The binder covers a helical surface on a bacterial four helix bundle protein from Myxococcales, where small hydrophobic side chains lie among arginines and acidic residues.

Target sequence: MTTYELTVDMVRAMRPVLERIARQDPDLARQLRRAAASVPLNVAEGLPSRGRNRGAHLQRALGSARECVACLDVAGALGYASETLVADARARVDRCCAALWCLVHRPRW

Starting nanobody sequence: QVQLQESGGGLVQAGGSLRLSCAASGSSSGIFLGGWYRQAPGKQREFVAISVLDNEKYAGSVKGRFTISRDNAKNTVYLQMNSLEPEDTAVYYCNVFLGAREYWGQGTQVTVSA

Backbone model:
């Protein structure tokens, strides 16, 4: 599974937790929805690019993925979704963060 | 068997408009993510536009001129291209996710004459 496919899969899997958050905190749900979508949107532009453009978009993708972590942690702390649902979504975002970190920090040779 | 049918390309004068279509068939899943890429002769394929969860991103060179949209009932993604310039000349490829799987169109030629 490519990094791009991982990010799309993460967004697809985010839908259940987004629905649960939206019932209690529509503003947090909107923030998470925007951050989650931004990950594959930036990867789609970044991966075919070179140099500074590639790096900038991949850095933004990683930043958006970290924002997803923060939104999920807040949702969990406020009890907006079950521990299991939050943990599942968090695991998928963590996988994306790891893959993106490797792409952003890959040495050029 | 999944099939993507691209249409709407062709020859147009600078300043003109075209609408590309990419219709998916043969899948029980709707388009979750839709996008467009292009490749000019002798150049690498480049990103044009993408949409997921009602969020969109455009390449800087087309922002304000191109609009991505989709019709979920027709399982189709569109690219409206306005104020076309000769540098927009390329083969345009649609890229979609139907459920969990990624698919690419065969490409459609867009040629913008001065």
């Amino acid at each position: 599974m490519t990094t791009y496919e991982l990010t799309v899969d993460m967004v697809r899997a985010m839908r259940p937790v987004l629905e649960r958050i939206a019932r209690q905190d529509p503003d947090l749900a909107r923030q998470l929805r925007r951050a989650a979508a931004s990950v594959p949107l930036n990867v789609a532009e970044g991966l075919p690019s070179r140099g500074r453009n590639r790096g900038a978009h991949l850095q933004r993708a990683l930043g958006s993925a970290r924002e997803c972590v923060a939104c999920l942690d807040v949702a969990g702390a406020l009890g907006y979704a079950s521990e299991t649902l939050v943990a599942d979504a968090r695991a998928r975002v963590d996988r994306c963060c790891a893959a993106l970190w490797c792409l952003v920090h890959r040495p050029r040779w | 068997q999944v099939q993507l049918q691209e249409s709407g390309g062709g020859l147009v004068q600078a300043g003109g408009s075209l609408r590309l279509s990419c219709a998916a068939s043969g899948s029980s899943s709707g388009i979750f993510l839709g996008g467009w890429y292009r490749q000019a002769p002798g150049k690498q394929r480049e990103f044009v536009a993408i949409s997921v969860l009602d969020n969109e991103k455009y390449a800087g060179s087309v922002k304000g001129r191109f609009t991505i949209s989709r019709d979920n009932a027709k399982n189709t993604v569109y690219l409206q291209m306005n104020s076309l310039e000769p540098e927009d000349t390329a083969v345009y490829y649609c890229n979609v996710f139907l459920g969990a799987r990624e698919y690419w169109g065969q490409g459609t030629q867009v040629t913008v004459s001065a």

All structures and binding outcomes here are computational estimates, and none has been measured. Numbering is sequential along each chain, without an antibody scheme, and edits always name binder residues. The starting design is our first lead.

Does L33F+V52R+F97W show enhanced affinity over the current lead? Result: no, predicted affinity is diminished. Binder L33 (CDR1) sits on target V8, V52 (CDR2) on A37 and L41, and F97 (CDR3) on Y4, E5 and V8. All grow larger, so crowding is plausible, but the variant has no reliable pose to inspect.

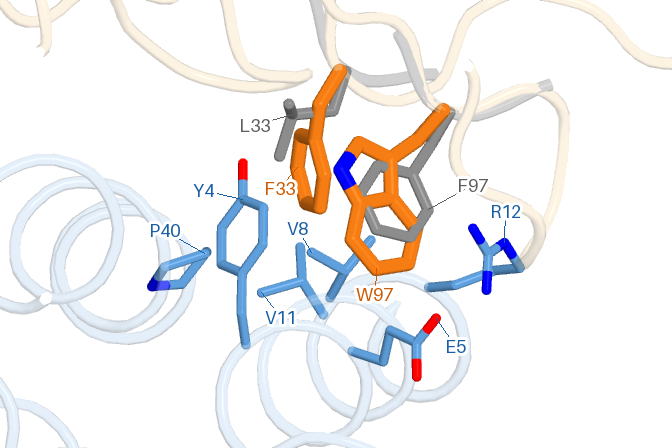
F97W and L33F overlaid on the earlier pose near target Y4, V8 and P40, with old side chains gray, new ones orange and target residues blue. In every panel, a dashed line is a polar contact in that particular model; the discussion ignores those that don't recur across predictions.

Would F32P+E56F+K57N be a stronger or a weaker candidate? Result: weaker, by prediction, with no settled placement. Proline replaces a CDR1 ring lying on target V8, V11 and R12, while asparagine cannot keep the salt bridge from binder K57 (CDR2) to target E45. Either could matter; neighbouring binder E56 only grazes target L41.

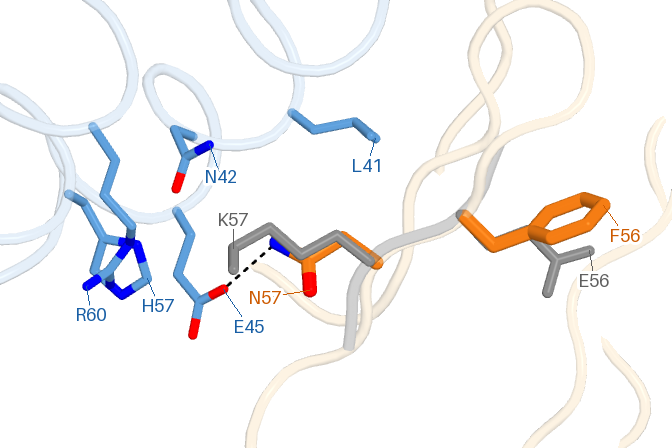
K57N and E56F beside target L41, N42 and E45.

Would we regret ordering L53M+E56K+G99Q? Result: probably; predicted binding gets worse. Binder L53 (CDR2) rests on target V11 and R33, and the backbone of G99 (CDR3) hydrogen-bonds to target R12. Losing glycine's flexibility might disturb that bond, though the docking is too uncertain to tell.

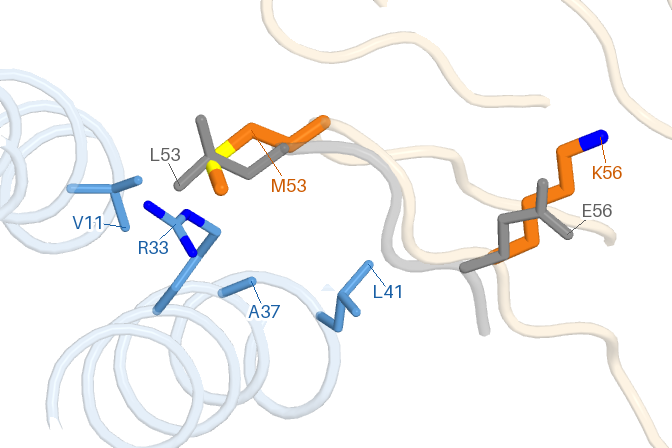
L53M and E56K near target V11, R33 and L41.

Is F32Y+K57R+A100G better, worse or the same? Result: worse, as modelled. The ring at binder 32 and the charge at 57 survive, and A100 (CDR3) only brushes target R12. Even so, no dependable pose emerges, and the old contacts do not explain why.

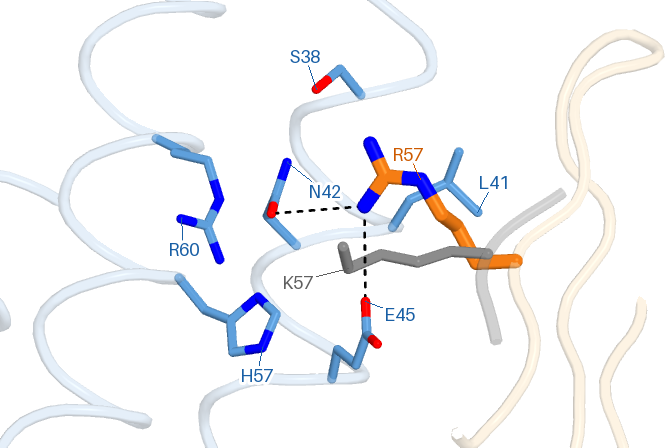
K57R among target L41, E45 and R60.

Does L33R+E56D+Y58N enhance affinity? Result: no, computed affinity falls, and the placement is unclear. Binder E56 and Y58 are marginal CDR2 contacts, whereas L33R puts a charge where leucine meets target V8, a possible mismatch.

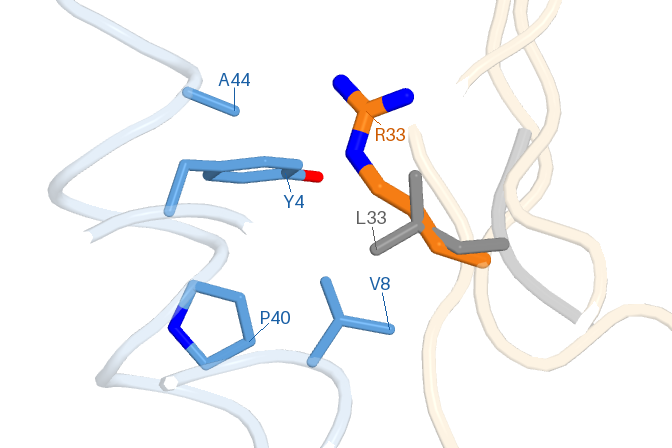
L33R near target Y4, V8 and P40.

Would V52E+N95D+F97Y be stronger or weaker? Result: weaker, the prediction suggests, without a trustworthy pose. Glutamate may suit the greasy target pair A37 and L41 poorly, but the CDR3 edits also add a charge and a hydroxyl near target Y4.

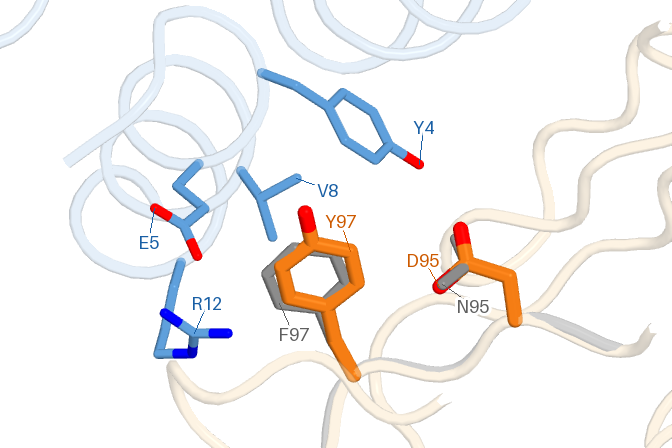
F97Y and N95D overlaid on the earlier pose near target Y4, E5 and V8.

Is L33F alone something we would regret ordering? Result: probably; we expect worse binding. Swapping the leucine on target V8 for a ring is enough to leave the docking unresolved, which suggests limited room here.

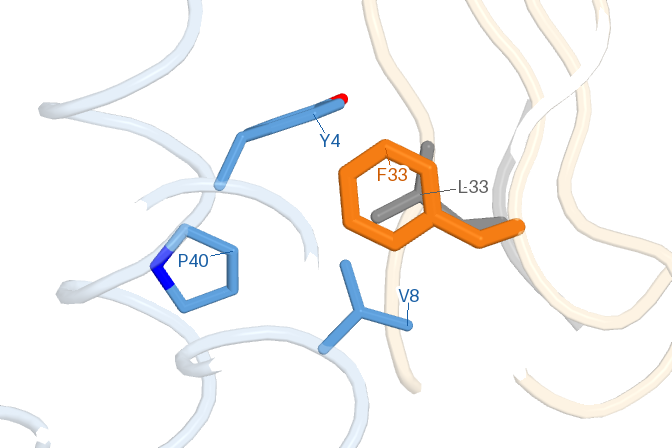
L33F beside target Y4, V8 and P40.

Is F32L better, worse or the same? Result: far better, by prediction, and it becomes the current lead. Leucine keeps the ring's contacts with target V8, V11 and R12 and adds R15. Binder L33 shifts from target V8 to P40, V52 gains V11, and L53 gains A37, although contacts with target A44 and N42 lapse. The smaller side chain probably lets the loops settle against the helices.

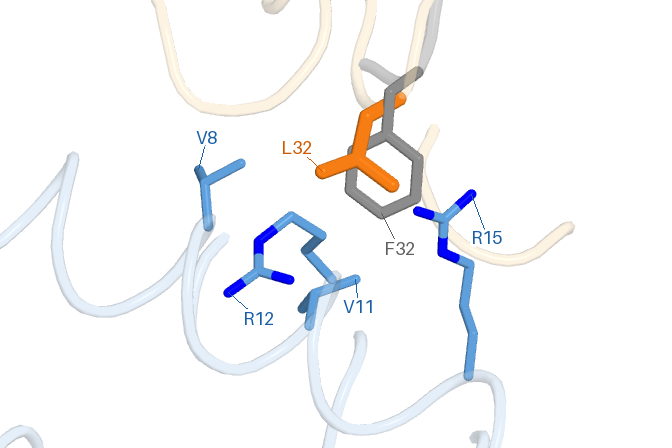
F32L against target V8, V11, R12 and R15.

Does L53V+N55H+A59S enhance affinity? Result: no, predicted affinity is greatly diminished. Binder L53 reaches target V11, L18 and A37, but the shorter valine meets only R33. In CDR2, H55 adds target R34 to its A37 contact, and position 59 stays peripheral. Lost hydrophobic reach is a likely cause, especially as binder L32 also loses target R15.

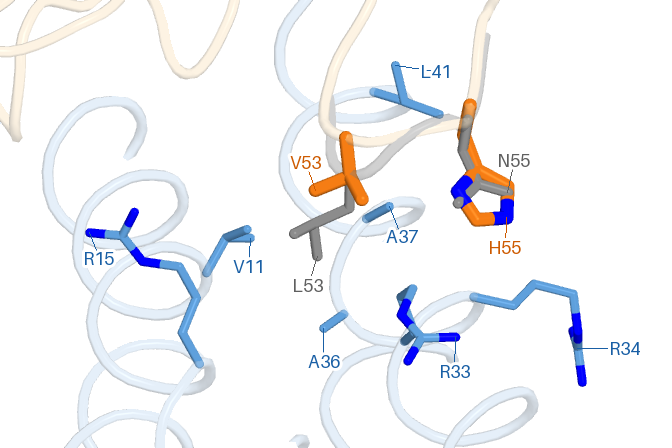
L53V and N55H near target V11, R33, R34 and A37.

Would I50L be stronger or weaker? Result: much weaker in the model. Binder I50 (CDR2) lies against target L41, and merely moving its branch point leaves no credible pose. The contacts offer no explanation.

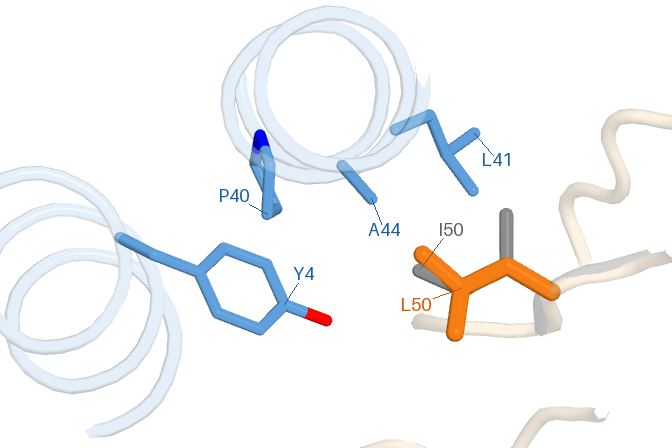
I50L near target Y4, L41 and A44.

Would we regret ordering S51L+N55I+E56V? Result: probably; computed binding gets far worse. Binder N55 touches target A37, while S51 and E56 skim L41. Making all of them hydrophobic yields no firm placement, so we cannot assign blame.

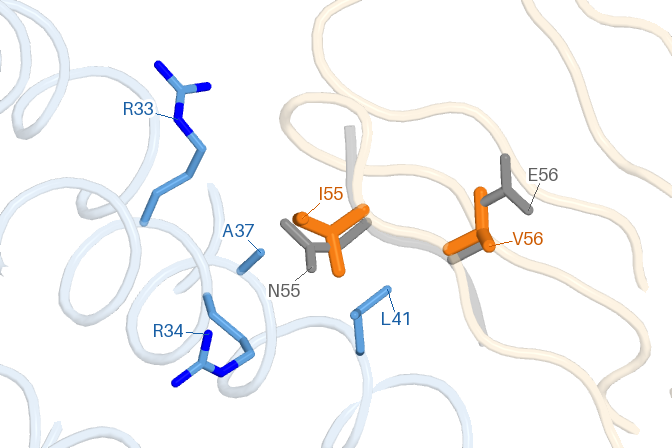
N55I and E56V near target R34, A37 and L41.

Is F97N better, worse or the same? Result: worse, as predicted. Asparagine retains target V8 but gives up the ring's packing on Y4 and E5. Binder V52 gains target P40 and G99 regains its backbone bond to R12, apparently too little compensation.

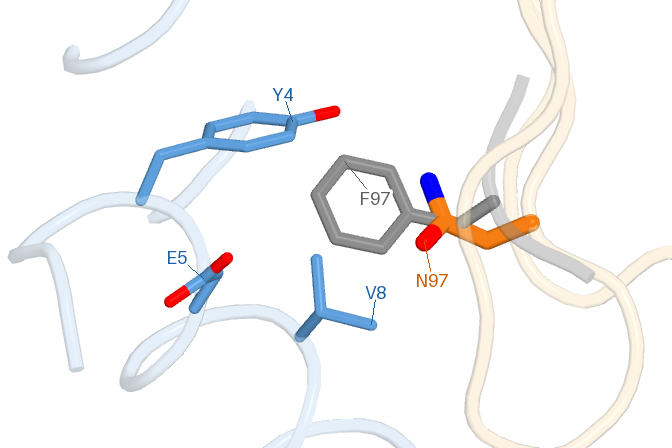
F97N beside target Y4, E5 and V8.

Does I50L+N55F+F97N enhance affinity? Result: yes, predicted affinity is enhanced, and all three edits enter the current lead. Binder F55 extends from target A37 across R33 and R34, whose long side chains offer a ring nonpolar surface. Binder L50 keeps target L41 and picks up Y4, which N97 leaves. I50L and F97N each lose alone, so context matters; N55F may be the driver, but it is not tested alone.

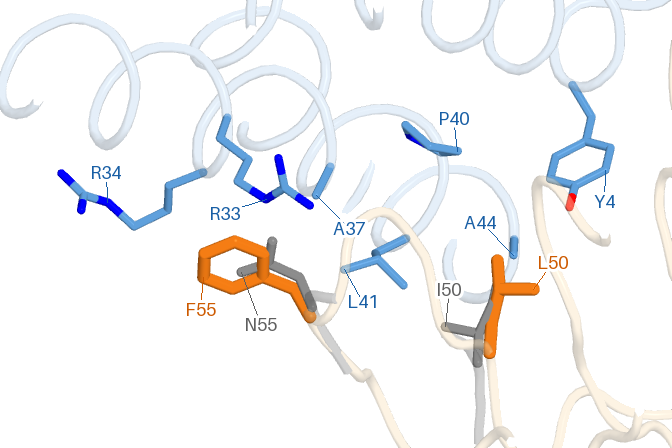
N55F and I50L with target Y4, R33, R34, A37 and L41.

Would F55T be stronger or weaker? Result: weaker, the model suggests. Threonine touches target A37 and L41 but abandons R33 and R34, and binder L50 loses target Y4. This supports a real contribution from the ring.

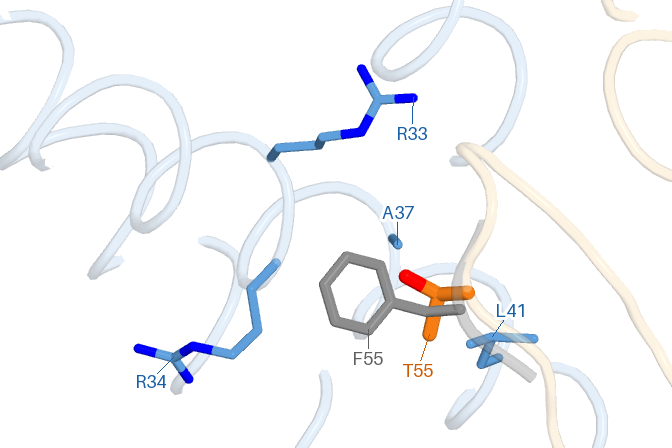
F55T near target R33, R34, A37 and L41.

Would we regret ordering L32F+L53T+A59G? Result: probably; predicted binding is far worse, with no convincing pose. Binder 32 reverts to the less favored ring, and a short polar threonine replaces the leucine on target V11, R33 and A37. Both are more plausible culprits than the peripheral A59G.

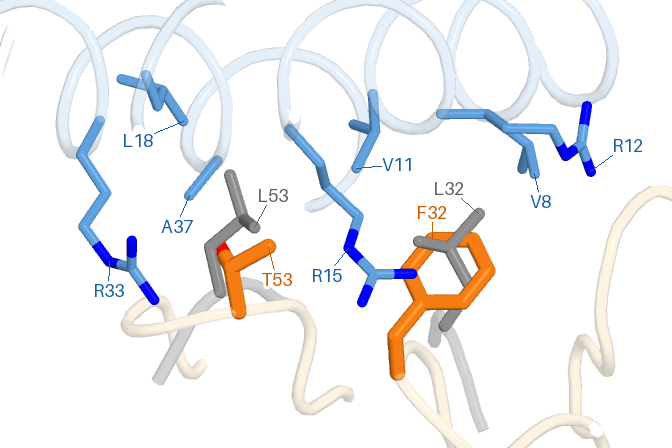
L53T and L32F overlaid on the earlier pose near target V11, R15 and A37.

Is L33V+L53Q+N95D better, worse or the same? Result: far worse, by computation, and the docking is indeterminate. Valine shortens the side chain on target V8 and P40, glutamine brings polarity to target V11 and A37, and aspartate adds charge near target Y4. Their effects cannot be separated.

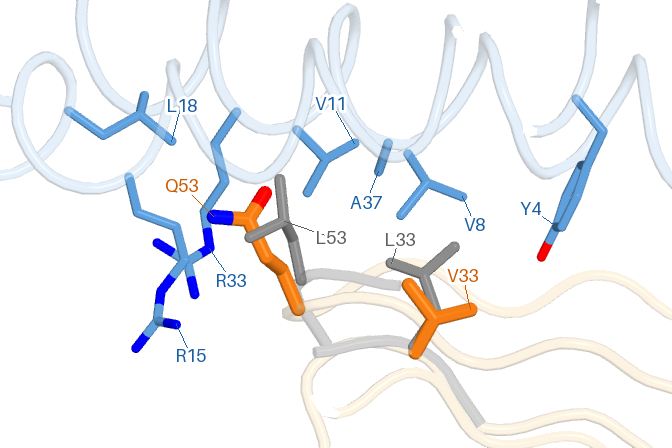
L53Q and L33V overlaid on the earlier pose near target V8, V11 and A37.

Does L50F+D54S+A100L enhance affinity? Result: yes, modelled affinity is enhanced, and this becomes the current lead. Binder L100 packs on target V8, D9 and R12, where alanine hardly reaches. Binder F50 trades target Y4 and L41 for A44, while position 54 makes no lasting contact before or after. Binder L33 and E102 gain target Y4, and framework Y37 hydrogen-bonds to the backbone of target A44, though the bond from binder G99 disappears. Broader packing may explain the gain, but no edit is isolated.

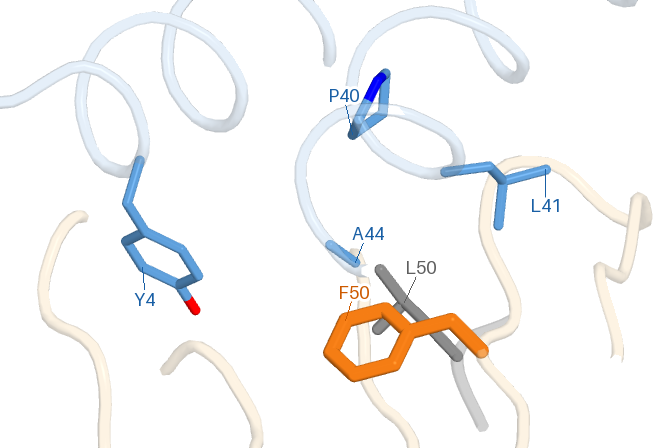
L50F among target Y4, P40, L41 and A44.

Would F55I be stronger or weaker? Result: much weaker, by prediction. Isoleucine still touches target R33, R34 and A37, yet binder Y37 and F47 lose target A44, and L33 loses Y4. Perhaps the flat ring helps orient the whole nanobody in a way a branched side chain cannot.

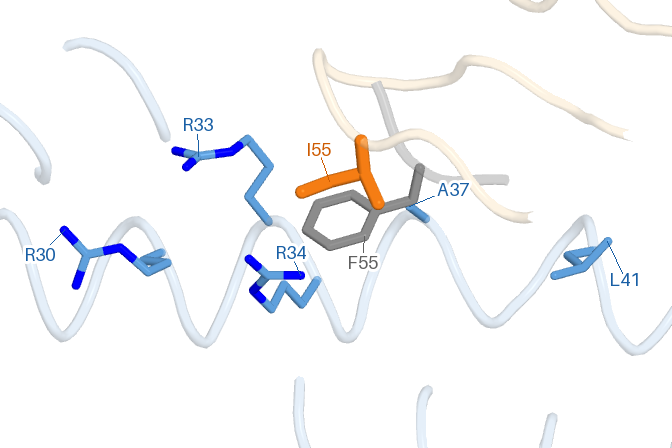
F55I against target R33, R34 and A37.

Would we regret ordering S51I+R101H+E102G? Result: probably; we expect far worse binding. Binder S51 and R101 are fringe contacts, while glycine removes the CDR3 side chain that E102 lays on target Y4. That loss may matter, but no reliable pose is available to confirm it.

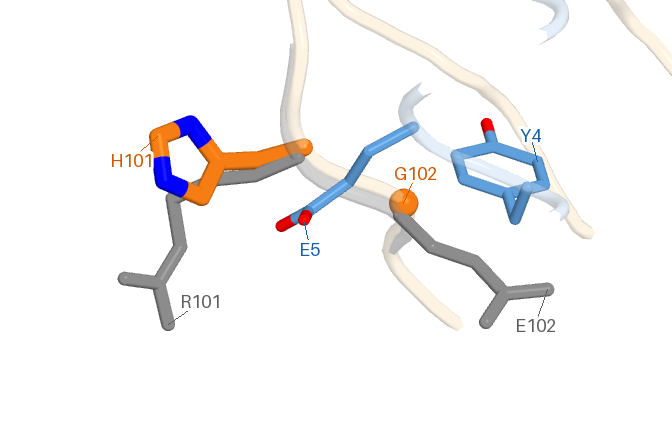
E102G and R101H overlaid on the earlier pose near target Y4 and E5.

The best design overall is the L50F+D54S+A100L variant, which differs from the start by F32L+I50F+D54S+N55F+F97N+A100L. It is predicted to bind far better than the start, with a confidently modelled interface.

Final sequence: QVQLQESGGGLVQAGGSLRLSCAASGSSSGILLGGWYRQAPGKQREFVAFSVLSFEKYAGSVKGRFTISRDNAKNTVYLQMNSLEPEDTAVYYCNVNLGLREYWGQGTQVTVSA

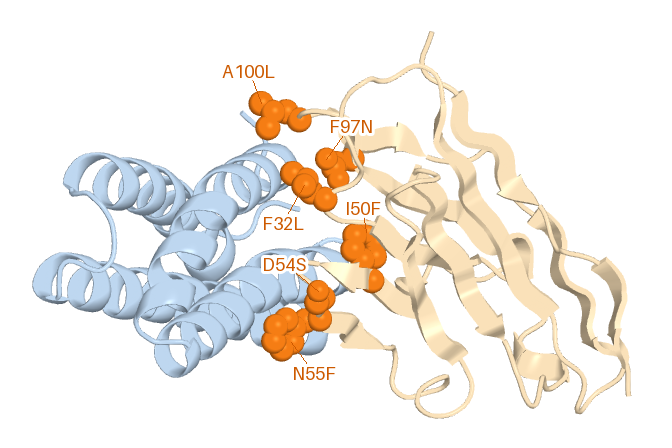
The final complex, with the target pale blue, the binder pale orange and side chains that differ from the start as orange spheres.

So what does this target want? The predictions favor medium-sized hydrophobic side chains along its first helix: binder L32 on target V11, R12 and R15, L33 on Y4, V8 and P40, and L100 on V8, D9 and R12. On the neighbouring helix, they favor binder V52 and L53 around target A37 and a phenylalanine at 55 across target R33 and R34. Binder F47 and F50 cover target A44.

Polar contacts complete the modelled interface: binder K57 pairs with target E45, Y37 bonds to the backbone of A44, and V96 and N97 make backbone hydrogen bonds with Y4.

The predictions disfavor phenylalanine at binder 32 or 33, and threonine or isoleucine in place of F55. Short or polar residues at 53 and charges at 33 or 52 also look risky, though they appear only in combinations. Leucine at 50 and asparagine at 97 are favored only alongside other edits, so judge each side chain together with its neighbours.